The target was a predicted nucleotidyltransferase from Sulfobacillus thermosulfidooxidans.

Target sequence: MLHPVIVQHLDALRALCEQEQISQCVIFGSATRTDFRAGISDVDIIVTFEPDQVVTAFRLSRLAQTISQIVGHSVDLHTWSEIHPKIQSIIKRNGVTIFERRAG

Starting nanobody, numbered sequentially along the chain: QVQLVESGGALVQPGGSLRLSCAASGFTLIDSTLRWYRQAPGKEREWVAGMVLYLDIISYEDSVKGRFTISRDDARNTVYLQMNSLKPEDTAVYYCNVIGSGQYWGQGTQVTVSS

A model of the two together, with the target as the first chain:
Amino acid sequence: MLHPVIVQHLDALRALCEQEQISQCVIFGSATRTDFRAGISDVDIIVTFEPDQVVTAFRLSRLAQTISQIVGHSVDLHTWSEIHPKIQSIIKRNGVTIFERRAG
Amino acid sequence: QVQLVESGGALVQPGGSLRLSCAASGFTLIDSTLRWYRQAPGKEREWVAGMVLYLDIISYEDSVKGRFTISRDDARNTVYLQMNSLKPEDTAVYYCNVIGSGQYWGQGTQVTVSS
Repeated sequence: MLHPVIVQHLDALRALCEQEQISQCVIFGSATRTDFRAGISDVDIIVTFEPDQVVTAFRLSRLAQTISQIVGHSVDLHTWSEIHPKIQSIIKRNGVTIFERRAG
Repeated sequence: QVQLVESGGALVQPGGSLRLSCAASGFTLIDSTLRWYRQAPGKEREWVAGMVLYLDIISYEDSVKGRFTISRDDARNTVYLQMNSLKPEDTAVYYCNVIGSGQYWGQGTQVTVSS
């Protein structure tokens, strides 16, 4: 269950994912729980790009900035490969997928 | 000097229309994200609509979809909010907010929808 502050921006976030060649976007952490604090909490996000895309730290930083401008919160943006396998399992169970273009 | 100036607020009857403007000076809007907020007396400020100008992404809060439309005039460094089919519930001070190299707010413009 996503916090309402994030839900109101889903159309813009989905459009951004399409324009950025993102194949999956998952929100996790406090934004999916009742302890999220509007105007204070960071928003934790995992993105997966289309297979032919080059993923650089600069690209992720620019994407995080744009998402932050859309939602009005600081964004902590990750890829799956940066996440420890035990934590990946938790996120796959408890995270909220807001965009998924197609399988693989 | 960076400045945002909203204008266009007025008293209108239910069902009427208004166009609000947010004009920027001291920087170019095209690299920014612009958001419209409103605040009614005794209520929290709420997001109404937004535009990511450098990606041309536009979004609206559910209660205004189909009635409000954002547009832009890059030559005048201005973004508009066309408000149609206005309801008493739309009565509020409307604020323009811009985020880019910095974050800026306008002073607000009063919209009153009353019989």

All structures were computed, and every effect on binding was judged from a prediction model's assessment of the interface rather than measured.

## Mutant 1

The edits L55V, D56N and I58K in CDR2, with I99V in CDR3, were predicted to be strongly deleterious. In the starting design, the backbone of binder L55 hydrogen-bonded to target Q19 and binder I99 lay against target Q69, while D56 and I58 made no lasting contact. The mutant could not be docked reliably, leaving the cause unresolved. The starting design remained the template, the best design so far and the basis for the next edits.

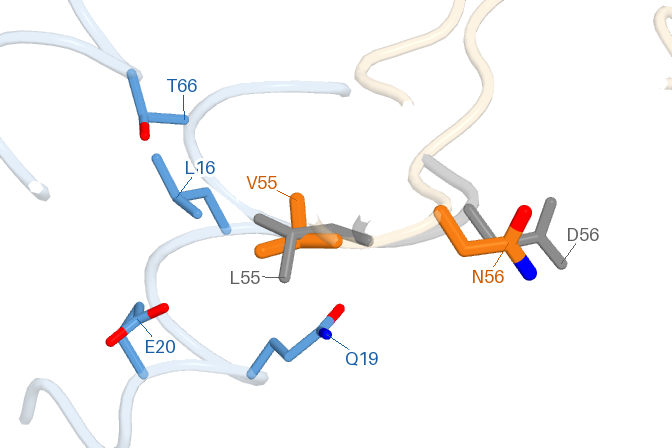
Edits L55V and D56N near target L16, Q19, E20 and T66, with old side chains in gray, new ones in orange and target residues in blue. Each close-up shows one of several predicted models, with close polar atoms joined by dashes; the text goes by what most predictions agree on, which may be fewer bonds.

## Mutant 2

With R35K in CDR1, predicted binding was improved. The arginine had donated a hydrogen bond to the backbone of target Q69. The lysine bonded to the backbones of both Q69 and I70 and also rested against I70. These target residues lay near the end of a helix, where exposed carbonyls may have suited a compact ammonium group better than a broad guanidinium. This mutant became the template.

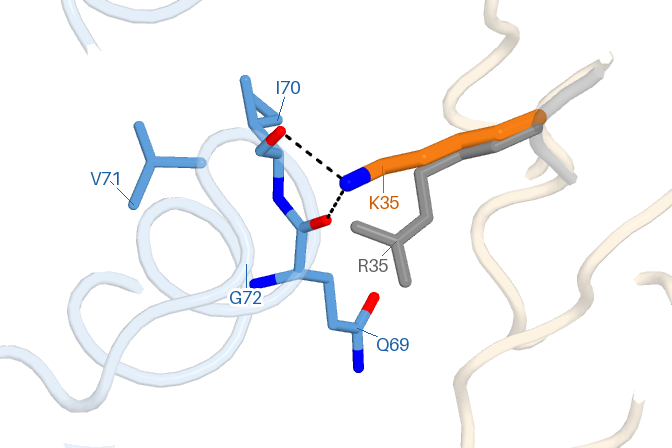
Edit R35K beside target Q69, I70, V71 and G72.

## Mutant 3

Combining S32I and T33V in CDR1 with Y54W and I57Y in CDR2 greatly reduced predicted binding. In the template, S32 grazed target Q69, T33 hydrogen-bonded to it, and Y54 bonded to target T66 and Q69. Binder I57 nestled among target A12, A15, L16 and Q19. No dependable complex emerged, but removing two hydroxyl groups and crowding the site of I57 were both plausible costs.

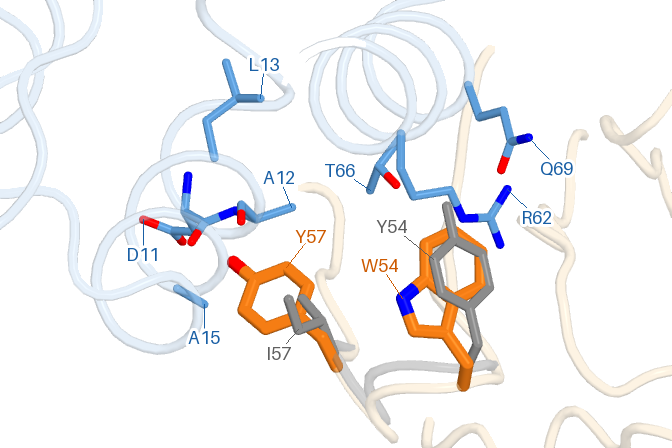
Edits I57Y and Y54W, overlaid on the template's pose, with target A12, A15, T66 and Q69.

## Mutant 4

A mutant carrying L55V, I58K, I99V and G100N scored far below the template. Binder V55 only brushed target Q19 and lacked the backbone hydrogen bond that L55 had made. Little else changed: binder K58 found no steady partner, V99 still lay against target Q69, and N100 skimmed Q69 as the glycine had. The missing bond may have contributed, but the contacts did not fully explain so large a drop.

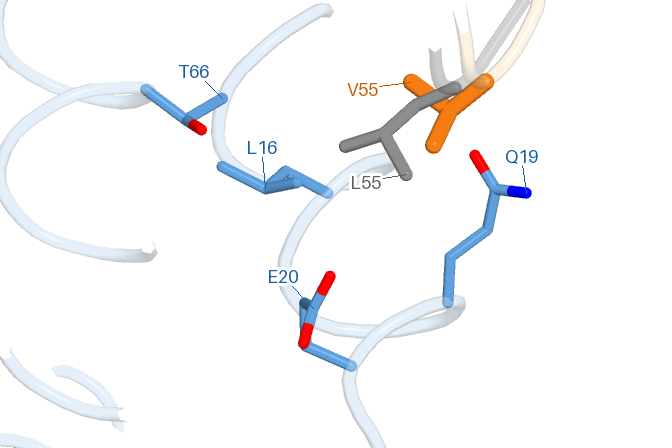
Edit L55V with target L16, Q19, E20 and T66.

## Mutant 5

The pair K35P and Y54V was predicted to be highly deleterious. It removed the binder amine that bonded to the backbone of target Q69 and I70, along with the phenol that engaged target T66 and Q69. Proline may also have distorted the binder's strand. The mutant's placement was uncertain, and these effects could not be separated.

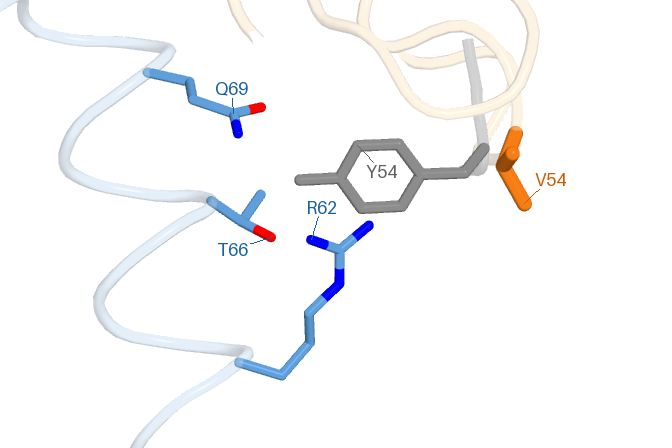
Edit Y54V, superimposed on the template's pose, near target R62, T66 and Q69.

## Mutant 6

With the single edit I99F, the nanobody was predicted to bind much more weakly. The isoleucine had pressed against target Q69, whereas the phenylalanine mutant had no convincing binding mode. The larger ring may have been hard to accommodate in this template, although there were no reliable contacts to show why.

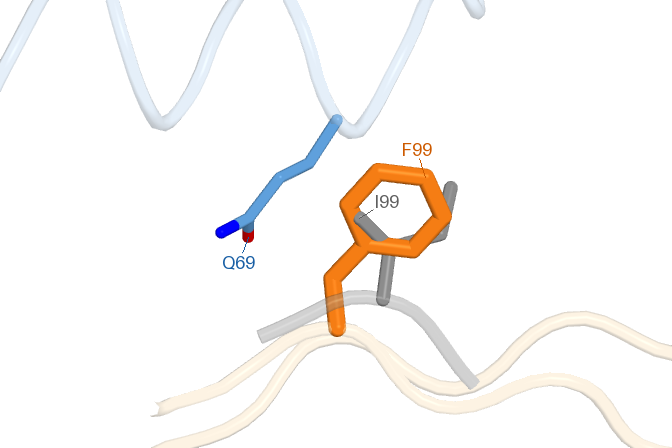
Edit I99F next to target Q69.

## Mutant 7

Predicted binding was sharply reduced by I57A alone. The isoleucine had covered a largely nonpolar helical patch formed by target A12, A15, L16 and Q19, and without it the binder could not be positioned with confidence. The target's small alanines probably left a hollow that isoleucine could fill and a methyl group could not.

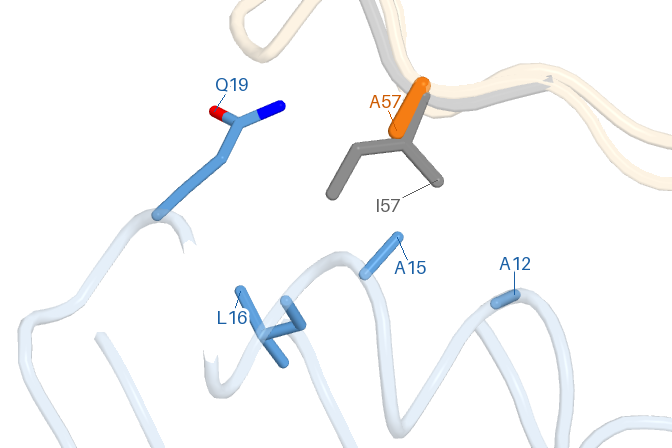
Edit I57A, laid onto the template's pose, facing target A12, A15, L16 and Q19.

## Mutant 8

Together, I30S, K35R, I58P and I99V scored far below the template and gave no trustworthy complex. Neither I30 nor I58 had held a steady contact with the target, though proline could have disturbed the backbone beside binder I57. K35R restored the less favored arginine, and I99V shortened a side chain that touched target Q69. The share of each edit was unknown.

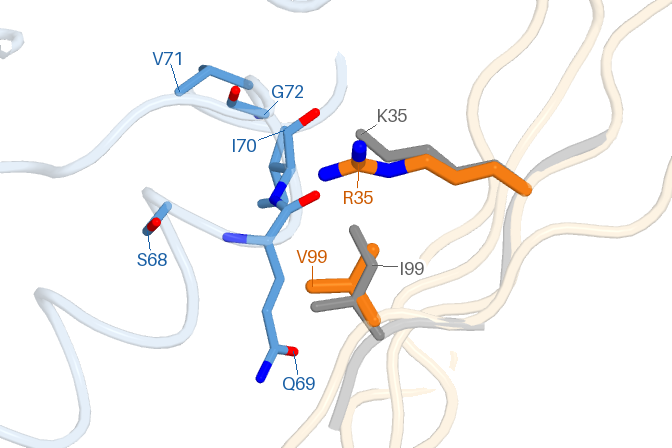
Edits K35R and I99V, overlaid on the template's pose, with target S68 through G72.

## Mutant 9

The combination of I30S, S32Y, L55Y and I99F was predicted to be strongly beneficial. Binder Y55 kept the backbone bond to target Q19, added a hydrogen bond to E20, and spread across L16, Q19, E20 and T66. Binder F99 reached beyond target Q69 to S68 and the loop residues G72 and H73. Binder Y32 leaned on Q69, which the serine had only grazed, while position 30 stayed out of contact.

Unedited binder residues adjusted too. T33 gained a backbone bond to target Q69 and contact with I70, and binder Q103 bonded to the backbone of target G72. In exchange, K35 gave up its packing against target I70, and Y54 released target T66. Since I99F alone had been deleterious in the predictions, its ring apparently depended on the accompanying edits. All four were carried into the new template.

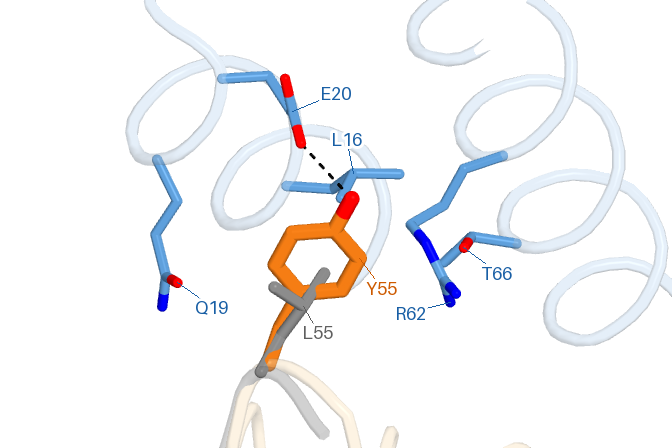
Edit L55Y among target L16, Q19, E20, R62 and T66.

## Mutant 10

Introducing Y54E and F99L greatly reduced predicted binding. Binder Y54 had rested on target R62, and the glutamate formed a salt bridge there instead. Binder L99 kept only target Q69 from the ring's footprint, and the contacts of binder T33 with target I70 and binder Q103 with target G72 disappeared. The new ion pair apparently did not make up for the lost packing.

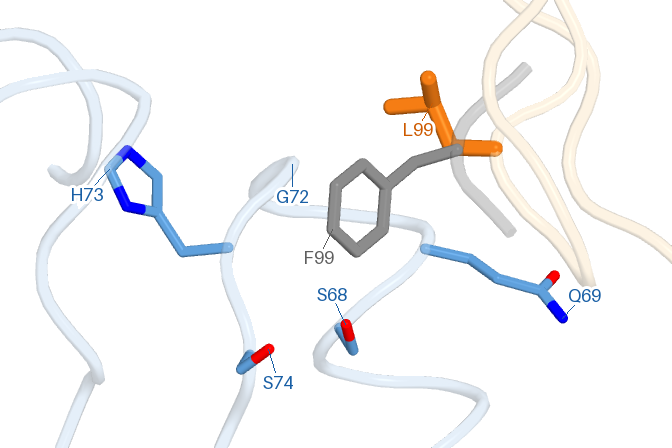
Edit F99L with target S68, Q69, G72, H73 and S74.

## Mutant 11

The mutant with D31F and F99N was predicted to bind far more weakly. The backbone bond from binder D31 to target Q69 gave way to a glancing touch, and binder N99 met Q69 but not target S68, G72 or H73. The nanobody shifted, and its Q103 lost the bond to G72. A small amide was probably a poor substitute for the ring, although D31F may have shared the blame.

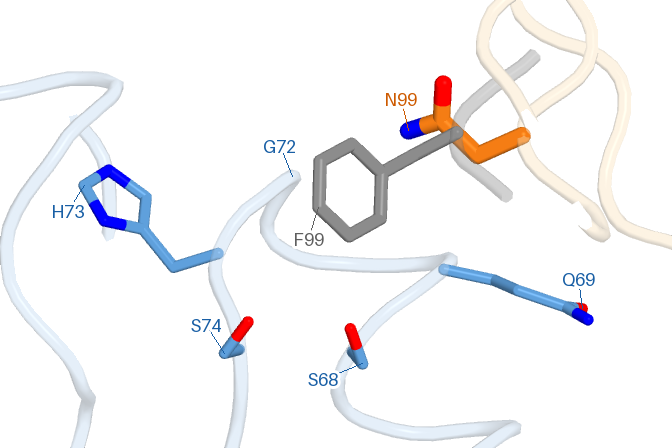
Edit F99N near target S68, Q69, G72, H73 and S74.

## Mutant 12

Y55A with F99I was predicted to be severely deleterious. Binder A55 retained only the backbone bond to target Q19, and I99 touched only target Q69. The binder moved, its K35 and Y54 recovering their earlier contacts with target I70 and T66 while its T33 lost those it had gained. This reversion suggested that one or both rings had held the newer arrangement in place.

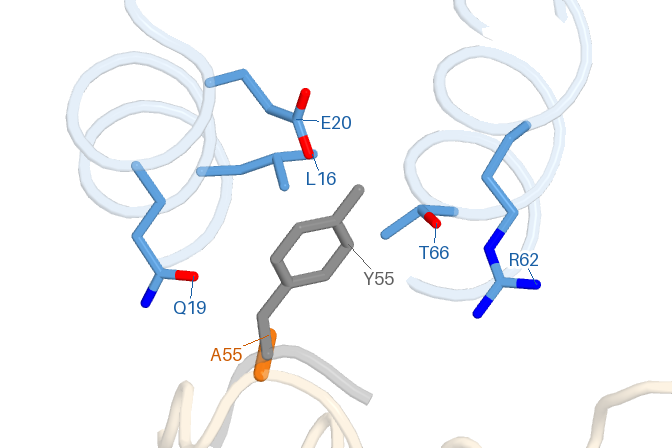
Edit Y55A with target L16, Q19, E20, R62 and T66.

## Mutant 13

Valines at the same positions, Y55V and F99V, also scored far below the template. Their contacts shrank to the backbone bond with target Q19 and packing against target Q69. The binder again shifted toward its earlier contacts, and its Q103 let go of target G72. Nonpolar character alone seemed insufficient without the reach of the rings.

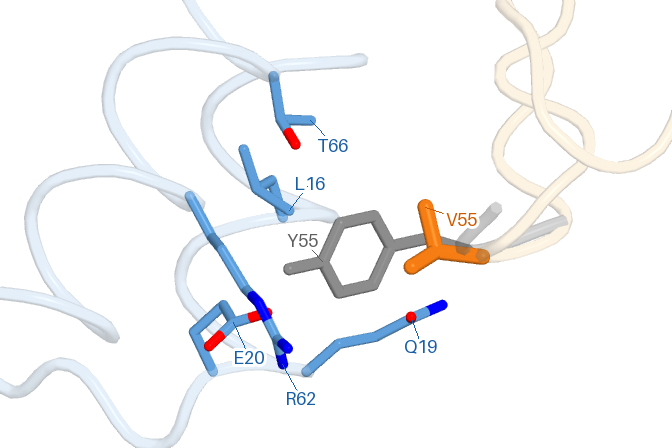
Edit Y55V beside target L16, Q19, E20, R62 and T66.

## Mutant 14

Predicted binding was greatly reduced by Y32S, K35R, Y55V and F99V. These edits stripped away the rings that had covered target Q69, the patch around L16 and the loop at G72, and replaced the lysine bonded to the backbone of target I70. No reliable binding mode remained, consistent with the loss of several supports at once.

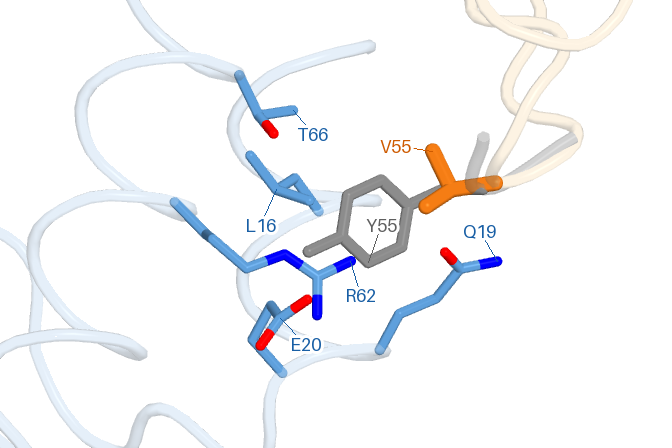
Edit Y55V shown against target L16, Q19, E20, R62 and T66.

## Mutant 15

With S101E and Q103D in CDR3, the nanobody was predicted to bind more tightly. The contacts did not explain this: neither new residue had a steady partner, and the bond from binder Q103 to the backbone of target G72 was lost. Added negative charge may have altered the loop's conformation or longer-range electrostatics. Both edits passed into the template.

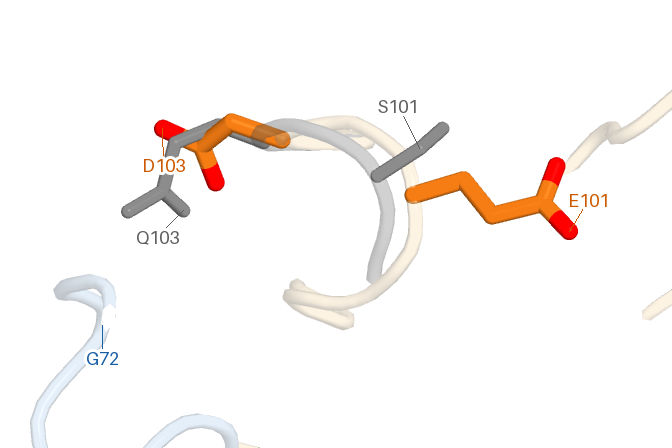
Edits Q103D and S101E with target G72.

## Mutant 16

The set D31E, Y32Q, V52T and I57K scored far below the new template. Binder D31 had lightly touched target R62 and Q69, Y32 had lain on Q69, and V52 on target I70. The mutant's docking was too uncertain to interpret. Placing a charge where binder I57 had covered target A12, A15 and L16 was a likely penalty, as was making position 52 more polar.

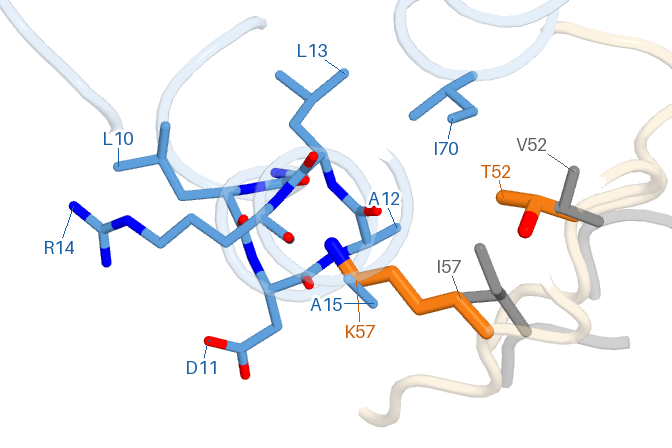
Edits I57K and V52T, superimposed on the template's pose, with target H9 through A15 and I70.

## Mutant 17

On its own, F99L was predicted to be deleterious. The leucine still reached target Q69 and G72 but lost H73, and binder Y32 no longer rested on Q69. With no other edit involved, this suggested that in this template the flat ring fitted the junction of target helix and loop better than a branched aliphatic chain. The template kept F99.

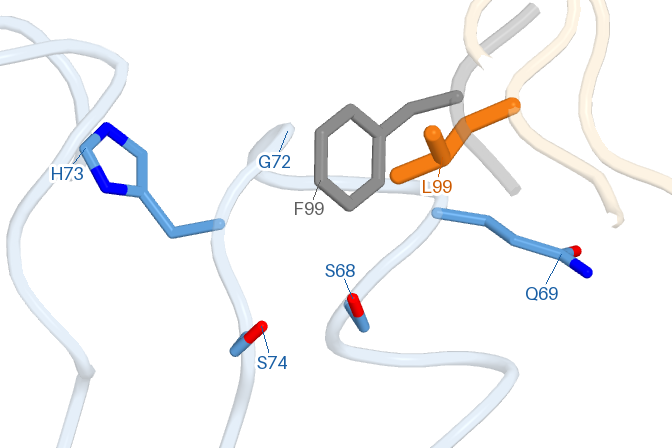
Edit F99L beside target S68, Q69, G72, H73 and S74.

## The final design

The best design overall was mutant 15, which carried I30S, S32Y, R35K, L55Y, I99F, S101E and Q103D. It scored far above the starting nanobody, and its interface was modelled with confidence.

Final sequence: QVQLVESGGALVQPGGSLRLSCAASGFTLSDYTLKWYRQAPGKEREWVAGMVLYYDIISYEDSVKGRFTISRDDARNTVYLQMNSLKPEDTAVYYCNVFGEGDYWGQGTQVTVSS

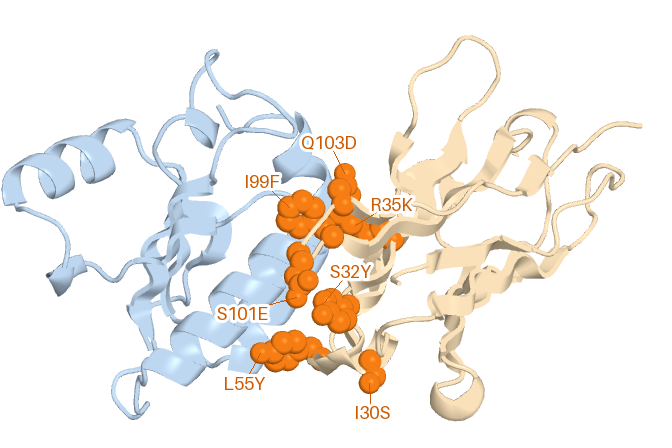
The whole final complex, with the target in pale blue, the binder in pale orange and side chains that differ from the start as orange spheres.

The predictions favored a binder that spanned two helical stretches of the target. On the first, binder position 57 needed a substantial nonpolar side chain, here isoleucine, over target A12, A15 and L16. Tyrosine at binder position 55 bridged from target L16, Q19 and E20 to T66 on the second, although its contribution was never isolated. In the binder's framework, W47 lay against target Q8 and H9 and K65 formed a salt bridge with target D11, but neither was varied.

Around target Q69 and I70, the favored binder offered lysine at position 35 to the backbone carbonyls, a hydrogen-bonding threonine at 33, and packing from Y32 and V52, while its Y54 rested on target R62. Phenylalanine at binder position 99 extended the interface to target G72 and H73, but was favored only alongside the edits that arrived with it. The acidic pair at binder positions 101 and 103 was predicted to help without steady contact.

The predictions argued against truncating binder I57 or exchanging the established F99 for leucine. Less directly, through combined edits, they also disfavored a charge or a bulky ring at position 57, small side chains in place of Y55, and proline at 35 or 58.